A proline, the second of two in a row, sits in a loop at the binding site of an HTH hxlR-type domain-containing protein. This protein is our target, and its site combines loops, strands and helices.

Target sequence: MTIYEKGPVCPVATTVNLIGSKWKLLILRELLTKTMRFKELERNIEGISQKMLTQDLRKLEQDGIVIRTVYAEVPPRVEYSLSELGETLRPIIHELRSWGLDYLELEKTQNVPNSK

The starting binder, a helical miniprotein of 81 residues: SPVLQKFYALPESAQQFQIYHQDFLQEFYRRLLEEKGLSPEEAAETLYEAFMAGFELAQSKGEMFLSDEEMDELLQEFFNQ

Structure prediction before any mutation:
Amino acid sequence: MTIYEKGPVCPVATTVNLIGSKWKLLILRELLTKTMRFKELERNIEGISQKMLTQDLRKLEQDGIVIRTVYAEVPPRVEYSLSELGETLRPIIHELRSWGLDYLELEKTQNVPNSK
Amino acid sequence: SPVLQKFYALPESAQQFQIYHQDFLQEFYRRLLEEKGLSPEEAAETLYEAFMAGFELAQSKGEMFLSDEEMDELLQEFFNQ
Repeated sequence: MTIYEKGPVCPVATTVNLIGSKWKLLILRELLTKTMRFKELERNIEGISQKMLTQDLRKLEQDGIVIRTVYAEVPPRVEYSLSELGETLRPIIHELRSWGLDYLELEKTQNVPNSK
Repeated sequence: SPVLQKFYALPESAQQFQIYHQDFLQEFYRRLLEEKGLSPEEAAETLYEAFMAGFELAQSKGEMFLSDEEMDELLQEFFNQ
């Protein structure tokens, strides 16, 4: 288990560093549905701040997961989409959703305390 | 396009303002062309002036962006000039 933290590369830690925040995972969830503009992402991700969305989109772009496309129009049109690498995260996001749905069902039937 | 180059030369905060409000700005540009009959050059310059006024208004309030209502009101004022 700890060999990943001692070695030059820990694959789980690599994944966490790339997508392991609430907001990054929710951004990925949205972009898996379609190409989006900044304000669409903000509207569809309840509670995300404009600052956080800016920061996480920039990081996802820097890591090659999100593509920011600027079209030479007046005014410039800017859109966000998943790269080919980003699209490979689809099964991971699907499994996160599935696990989350199972947890919500457990909480509903067994009164598991909900975190804030 | 000289106006397009102005957009590209903006500091990051102004570019973020433009990106956030791009649907409003795009519709405003369309209305200048189609409803007011401006040339592309005139419409682009009017768009840039309205955009800068909106950005400066947000900054004067200490905000990154305007609300939808504030942006709509500002663009309507420019449209009525």

Every structure and outcome here comes from computation, not from measurement. Each variant mutates the incumbent, the best binder so far, and its mutations are kept only if it ranks higher. Residues belong to the binder unless marked as the target's.

## Variant 1

Problem: Does D23Q make this binder stickier to the target?

Solution: No, it is predicted to be about equally sticky. In helix 2, glutamine still rests against target R37 but gives up aspartate's salt bridge, suggesting that this charge pair is dispensable here.

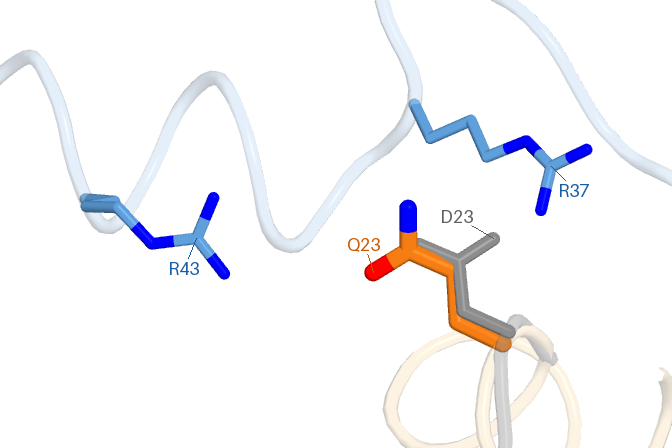
D23Q beside target R37 and R43, with the old side chain gray, the new one orange and target residues blue. Each close-up shows one of several predicted models, with close polar atoms joined by dashes; the text follows the consensus of the predictions, so the two can differ.

## Variant 2

Problem: Is it correct that Y29R outperforms the incumbent?

Solution: Incorrect; predicted performance is on par. This helix 2 position trades packing against target V74 for a hydrogen bond to its backbone, apparently an even exchange.

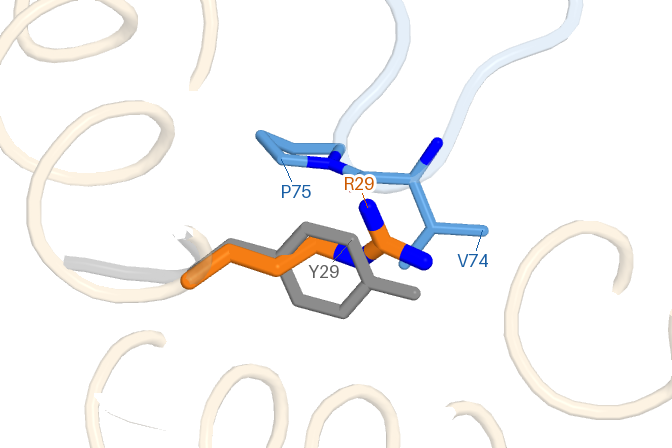
Y29R beside target V74 and P75.

## Variant 3

Problem: Does F7Y with D68E improve binding?

Solution: No; modelled binding is neither better nor worse. Both mutations are conservative: the helix 1 ring still lies against target P75 and P76, and the helix 4 acid still pairs with target K39.

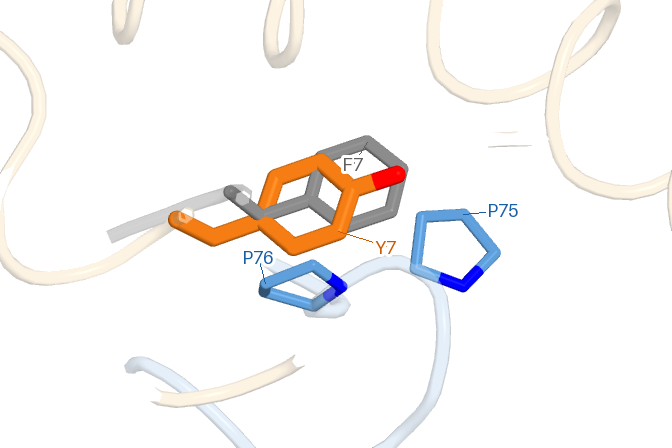
F7Y beside target P75 and P76.

## Variant 4

Problem: Do F7Y and Y8H make the binder stickier?

Solution: No, it is predicted to be less sticky. In helix 1, Y8 leans on target P76, whereas histidine only grazes target V70. Q26 also loses its hydrogen bond to target R37. Since F7Y is tolerated in variant 3, suspicion falls on the smaller, more polar histidine.

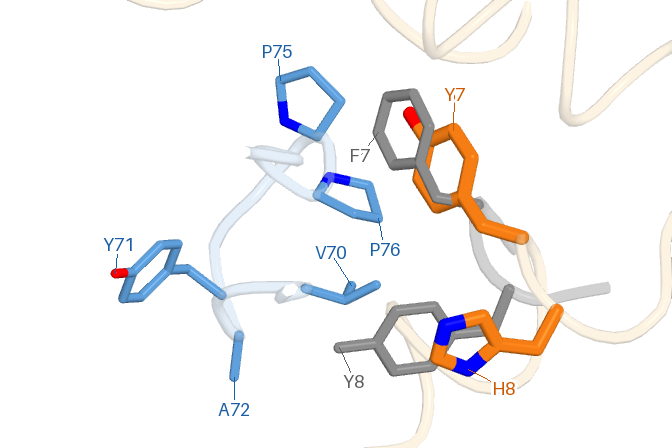
F7Y and Y8H near target V70, P75 and P76.

## Variant 5

Problem: Does Y20D with L47M outperform the incumbent?

Solution: No, it underperforms in the prediction. Y20, in helix 2, nestles among target F38, K39, E42 and Q50 and hydrogen-bonds to that glutamate. Aspartate keeps only the packing against target F38 and brings a like charge near target E42. Methionine preserves position 47's contacts, so Y20D is the likelier cause.

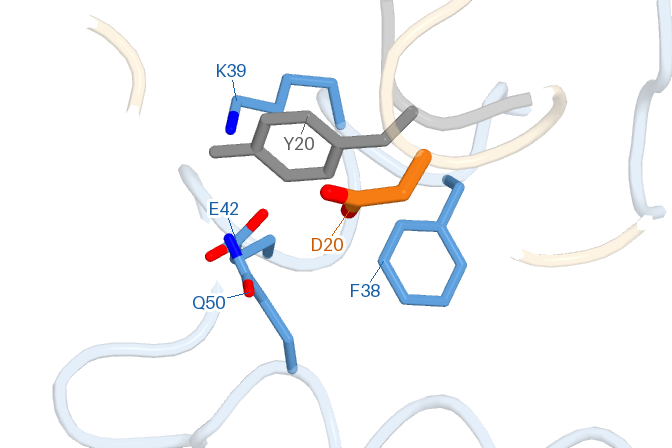
Y20D among target F38, K39, E42 and Q50.

## Variant 6

Problem: Is S13E an improvement?

Solution: No; predicted binding is about the same. Neither side chain makes lasting contact with the target from this spot in helix 2.

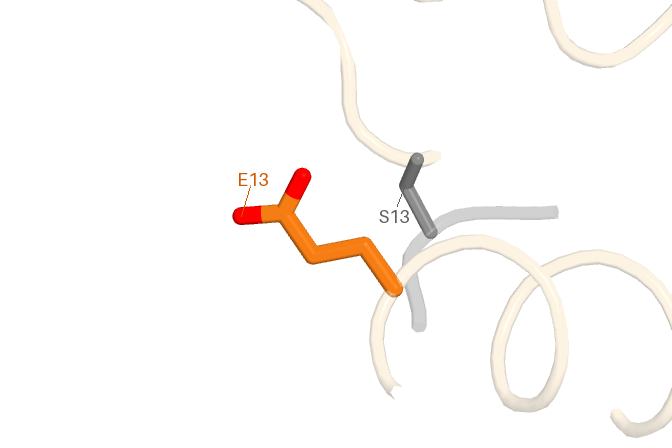
S13E, with no target residue close enough to draw.

## Variant 7

Problem: Do F24E and Y29W make the binder stickier?

Solution: No, about equally sticky, as modelled. In helix 2, E24 gains a salt bridge to target K39, while W29 keeps the packing against target V74 and adds a hydrogen bond to its backbone. Q26 loses its hydrogen bond to target R37, which may offset these gains.

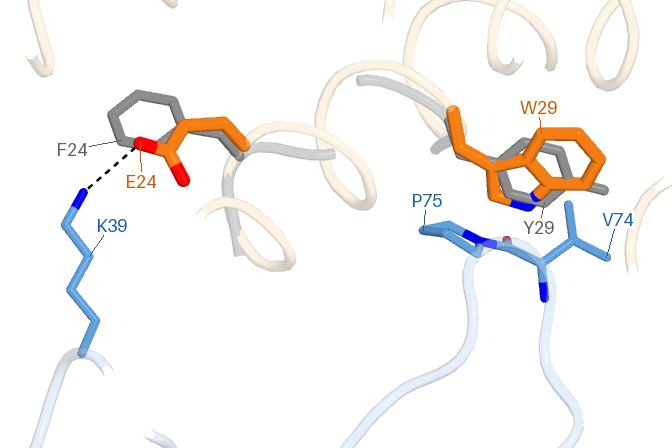
F24E and Y29W with target K39, V74 and P75.

## Variant 8

Problem: Is it correct that L25F with L47S outperforms the incumbent?

Solution: Incorrect; it is predicted to underperform. F25, in helix 2, meets target P75 more fully than leucine does. In helix 3, however, the small, polar serine abandons L47's contacts with target V74 and P75. Losing that nonpolar cover plausibly outweighs the gain.

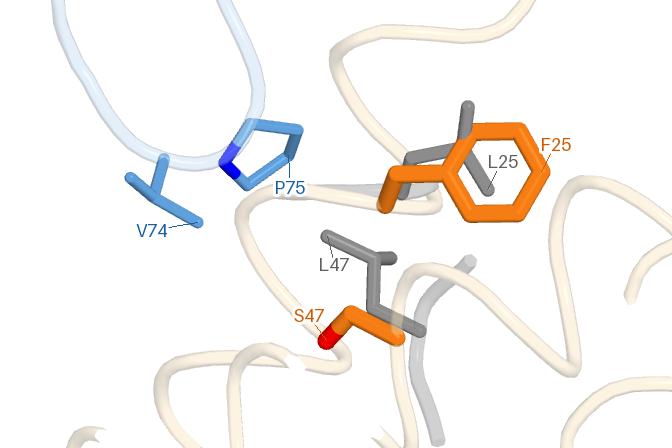
L25F and L47S beside target V74 and P75.

## Variant 9

Problem: Does F7L with L25W improve binding?

Solution: No, the prediction is a regression. W25 settles against target P75, but position 7 loses that proline and retains only target P76. Either the missing phenyl ring or tryptophan's bulk could be responsible.

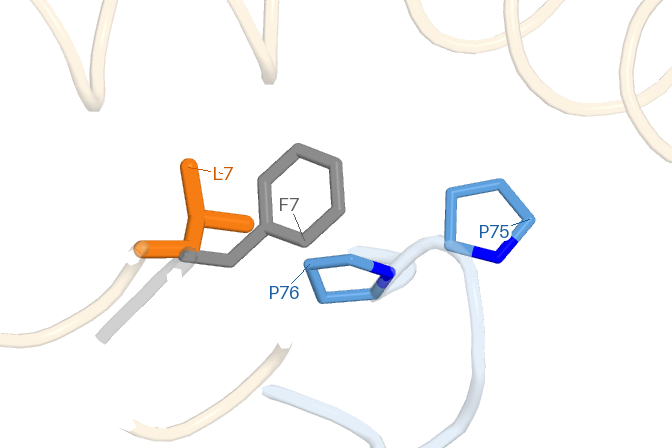
F7L beside target P75 and P76.

## Variant 10

Problem: Do L4M and Q16L make the binder stickier?

Solution: No, it is expected to be less sticky. In helix 1, methionine adds target E73 and V74 to leucine's partners, target A72 and P76. In helix 2, L16 presses against target T54, which glutamine only brushes. These added contacts do not explain the decline.

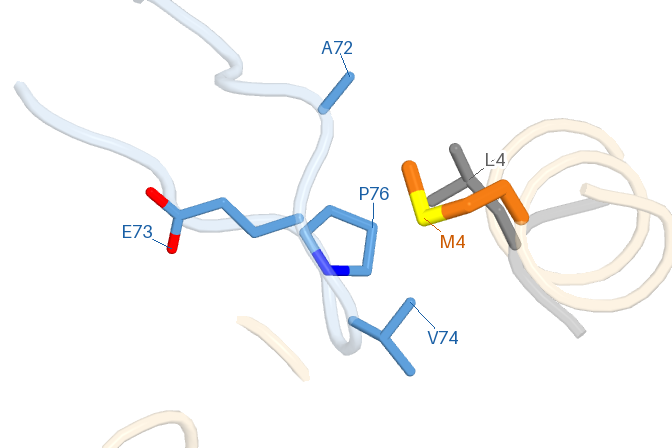
L4M with target A72, E73, V74 and P76.

## Variant 11

Problem: Does Q18F with L25F outperform the incumbent?

Solution: Yes, it is predicted to outperform it, and both mutations carry forward. Position 18, in helix 2, exchanges a hydrogen bond to the backbone of target P76 for packing against target P75 and P76. F25, like leucine, only skims target P75. Helix 1's contacts also shift: V3 gains target A72 and P76, while L4 and Y8 leave that proline. Aromatic rings pair well with prolines, making F18 a plausible contributor, though neither mutation is tested alone.

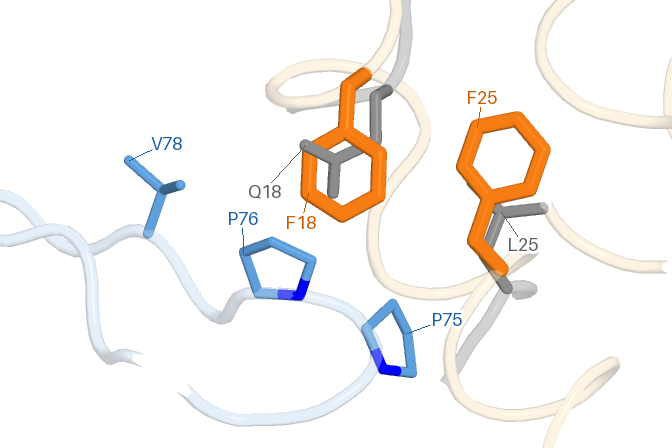
Q18F and L25F with target P75, P76 and V78.

## Variant 12

Problem: Is A9S an improvement?

Solution: No; computed binding is neither better nor worse. This helix 1 position does not steadily engage the target, with or without the hydroxyl.

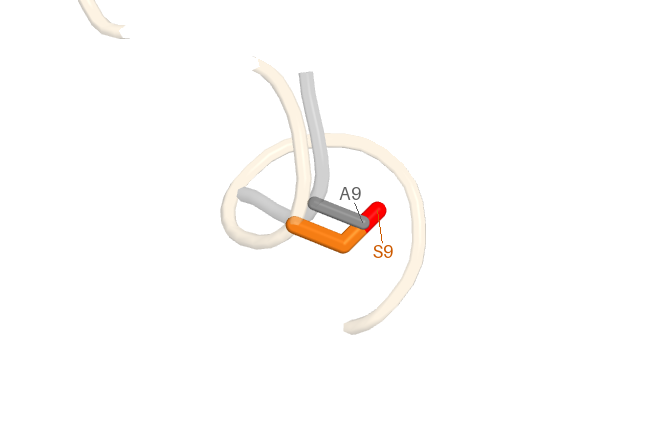
A9S, with no target residue near enough to show.

## Variant 13

Problem: Does Q26D make the binder stickier?

Solution: No, it is predicted to be about equally sticky. In the incumbent, Q26 of helix 2 rests against target P75. Aspartate surrenders that contact for a salt bridge to target R37, and the two effects may cancel.

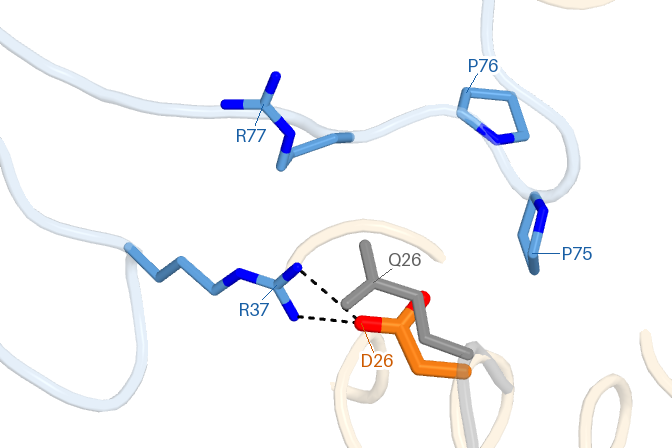
Q26D with target R37, P75, P76 and R77.

## Variant 14

Problem: Is it correct that L4A with Y20F outperforms the incumbent?

Solution: Incorrect; it is predicted to underperform by a wide margin. Alanine keeps target V70 but loses target A72. Phenylalanine retains most of tyrosine's packing but, lacking the hydroxyl, forfeits hydrogen bonds to target E42 and Q50. Those bonds probably matter, although the shortened position 4 may share the blame.

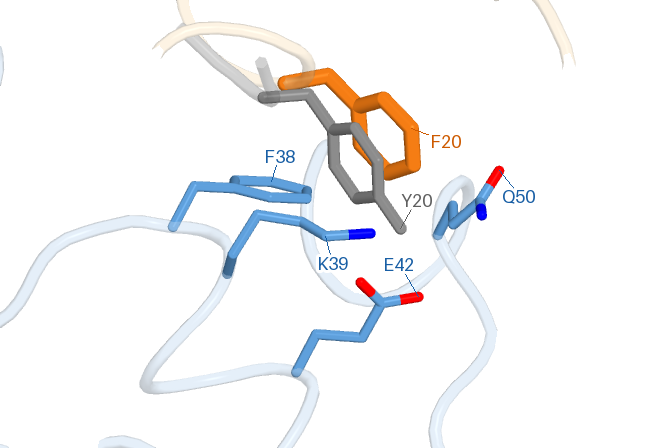
Y20F among target F38, K39, E42 and Q50.

## Variant 15

Problem: Does D23W with F25Y improve binding?

Solution: No, the prediction is a large regression. Position 23 loses both its packing and its salt bridge with target R37 and lies against target K39 instead. Position 25 still hardly reaches target P75. Since D23Q removes the charge harmlessly, tryptophan's bulk or its departure from the arginine is a likelier explanation, though F25Y may contribute.

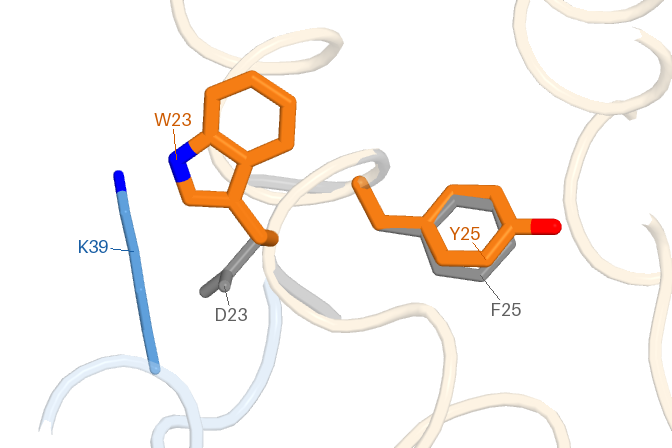
D23W and F25Y near target K39, with the old binder overlaid on the new pose.

## Variant 16

Problem: Does Q26E make the binder stickier?

Solution: Yes, it is predicted to be stickier, and it becomes the incumbent. Glutamate forms a salt bridge with target R37 while staying against target P75. One methylene longer than aspartate, it apparently has the reach to do both.

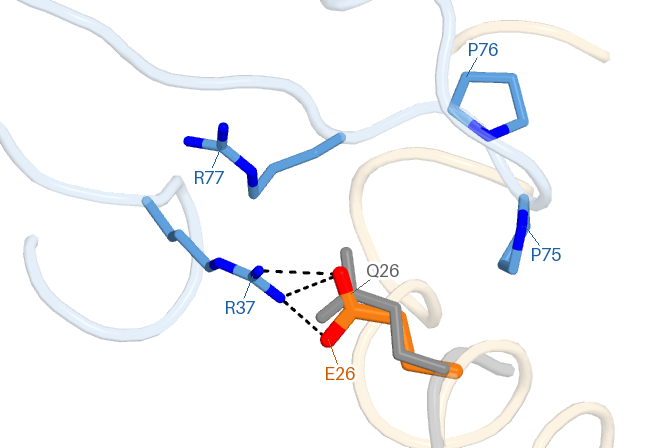
Q26E with target R37, P75, P76 and R77.

## Variant 17

Problem: Is it correct that S1E outperforms the incumbent?

Solution: Incorrect; modelled performance is on par. Glutamate makes fuller contact with target A72 than serine does, but a contact from the chain's tip may be too flexible to matter.

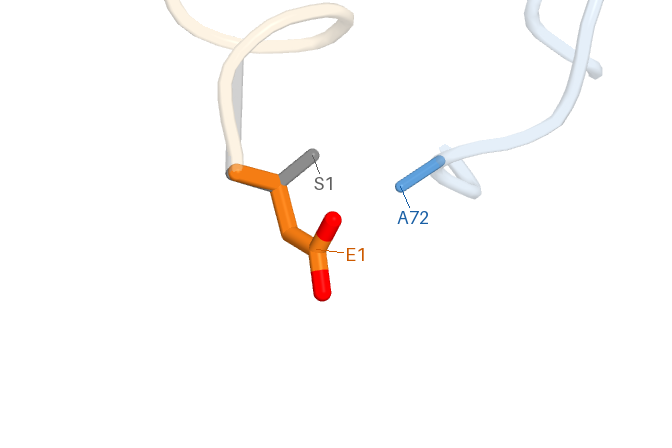
S1E beside target A72.

## Variant 18

Problem: Is V3A an improvement?

Solution: No, it is a predicted regression. Valine in helix 1 fits against target A72 and P76, while alanine holds neither, suggesting that the branched side chain supplies useful nonpolar contact.

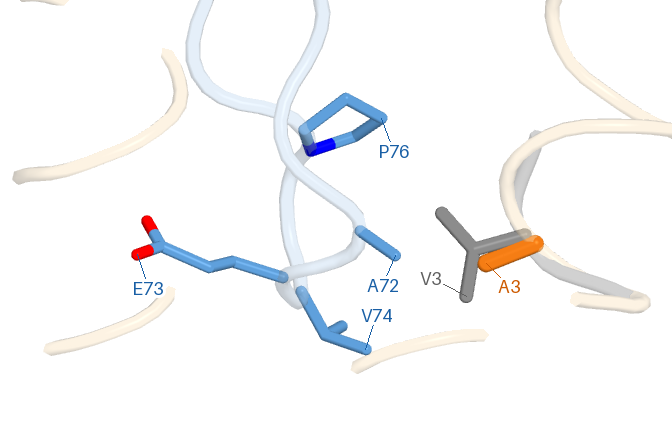
V3A with target A72, E73, V74 and P76.

## What this target wants

The best design carries Q18F, L25F and Q26E. It is predicted to bind far better than the start, and its interface is modelled with confidence.

Final sequence: SPVLQKFYALPESAQQFFIYHQDFFEEFYRRLLEEKGLSPEEAAETLYEAFMAGFELAQSKGEMFLSDEEMDELLQEFFNQ

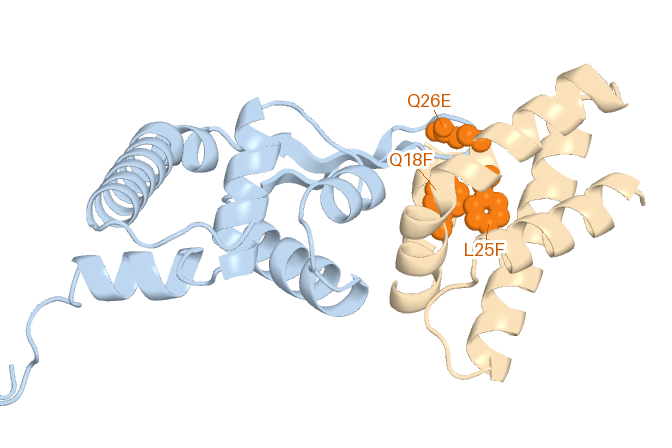
The final complex, with the target pale blue, the binder pale orange and the side chains of Q18F, L25F and Q26E as orange spheres.

The predictions favor nonpolar cover for the target's loop from A72 to P76, supplied by the binder's V3, L4, F18 and L47, with aromatic F7 and Y8 on nearby target V70. Beside target R37, they favor a compact polar residue at binder position 23 and, at 26, an acid long enough to touch target P75 too. At binder position 20 they favor tyrosine, whose ring meets target F38 and K39 and whose hydroxyl can hydrogen-bond to target Q50 or E42.

They disfavor trimming V3 to alanine. Less certainly, because the evidence comes from paired mutations, they disfavor smaller side chains at binder positions 4, 7, 8 and 47, replacing Y20, and bulk at 23. Extra contacts alone do not ensure better predicted binding, so weigh what a mutation adds against what it gives up.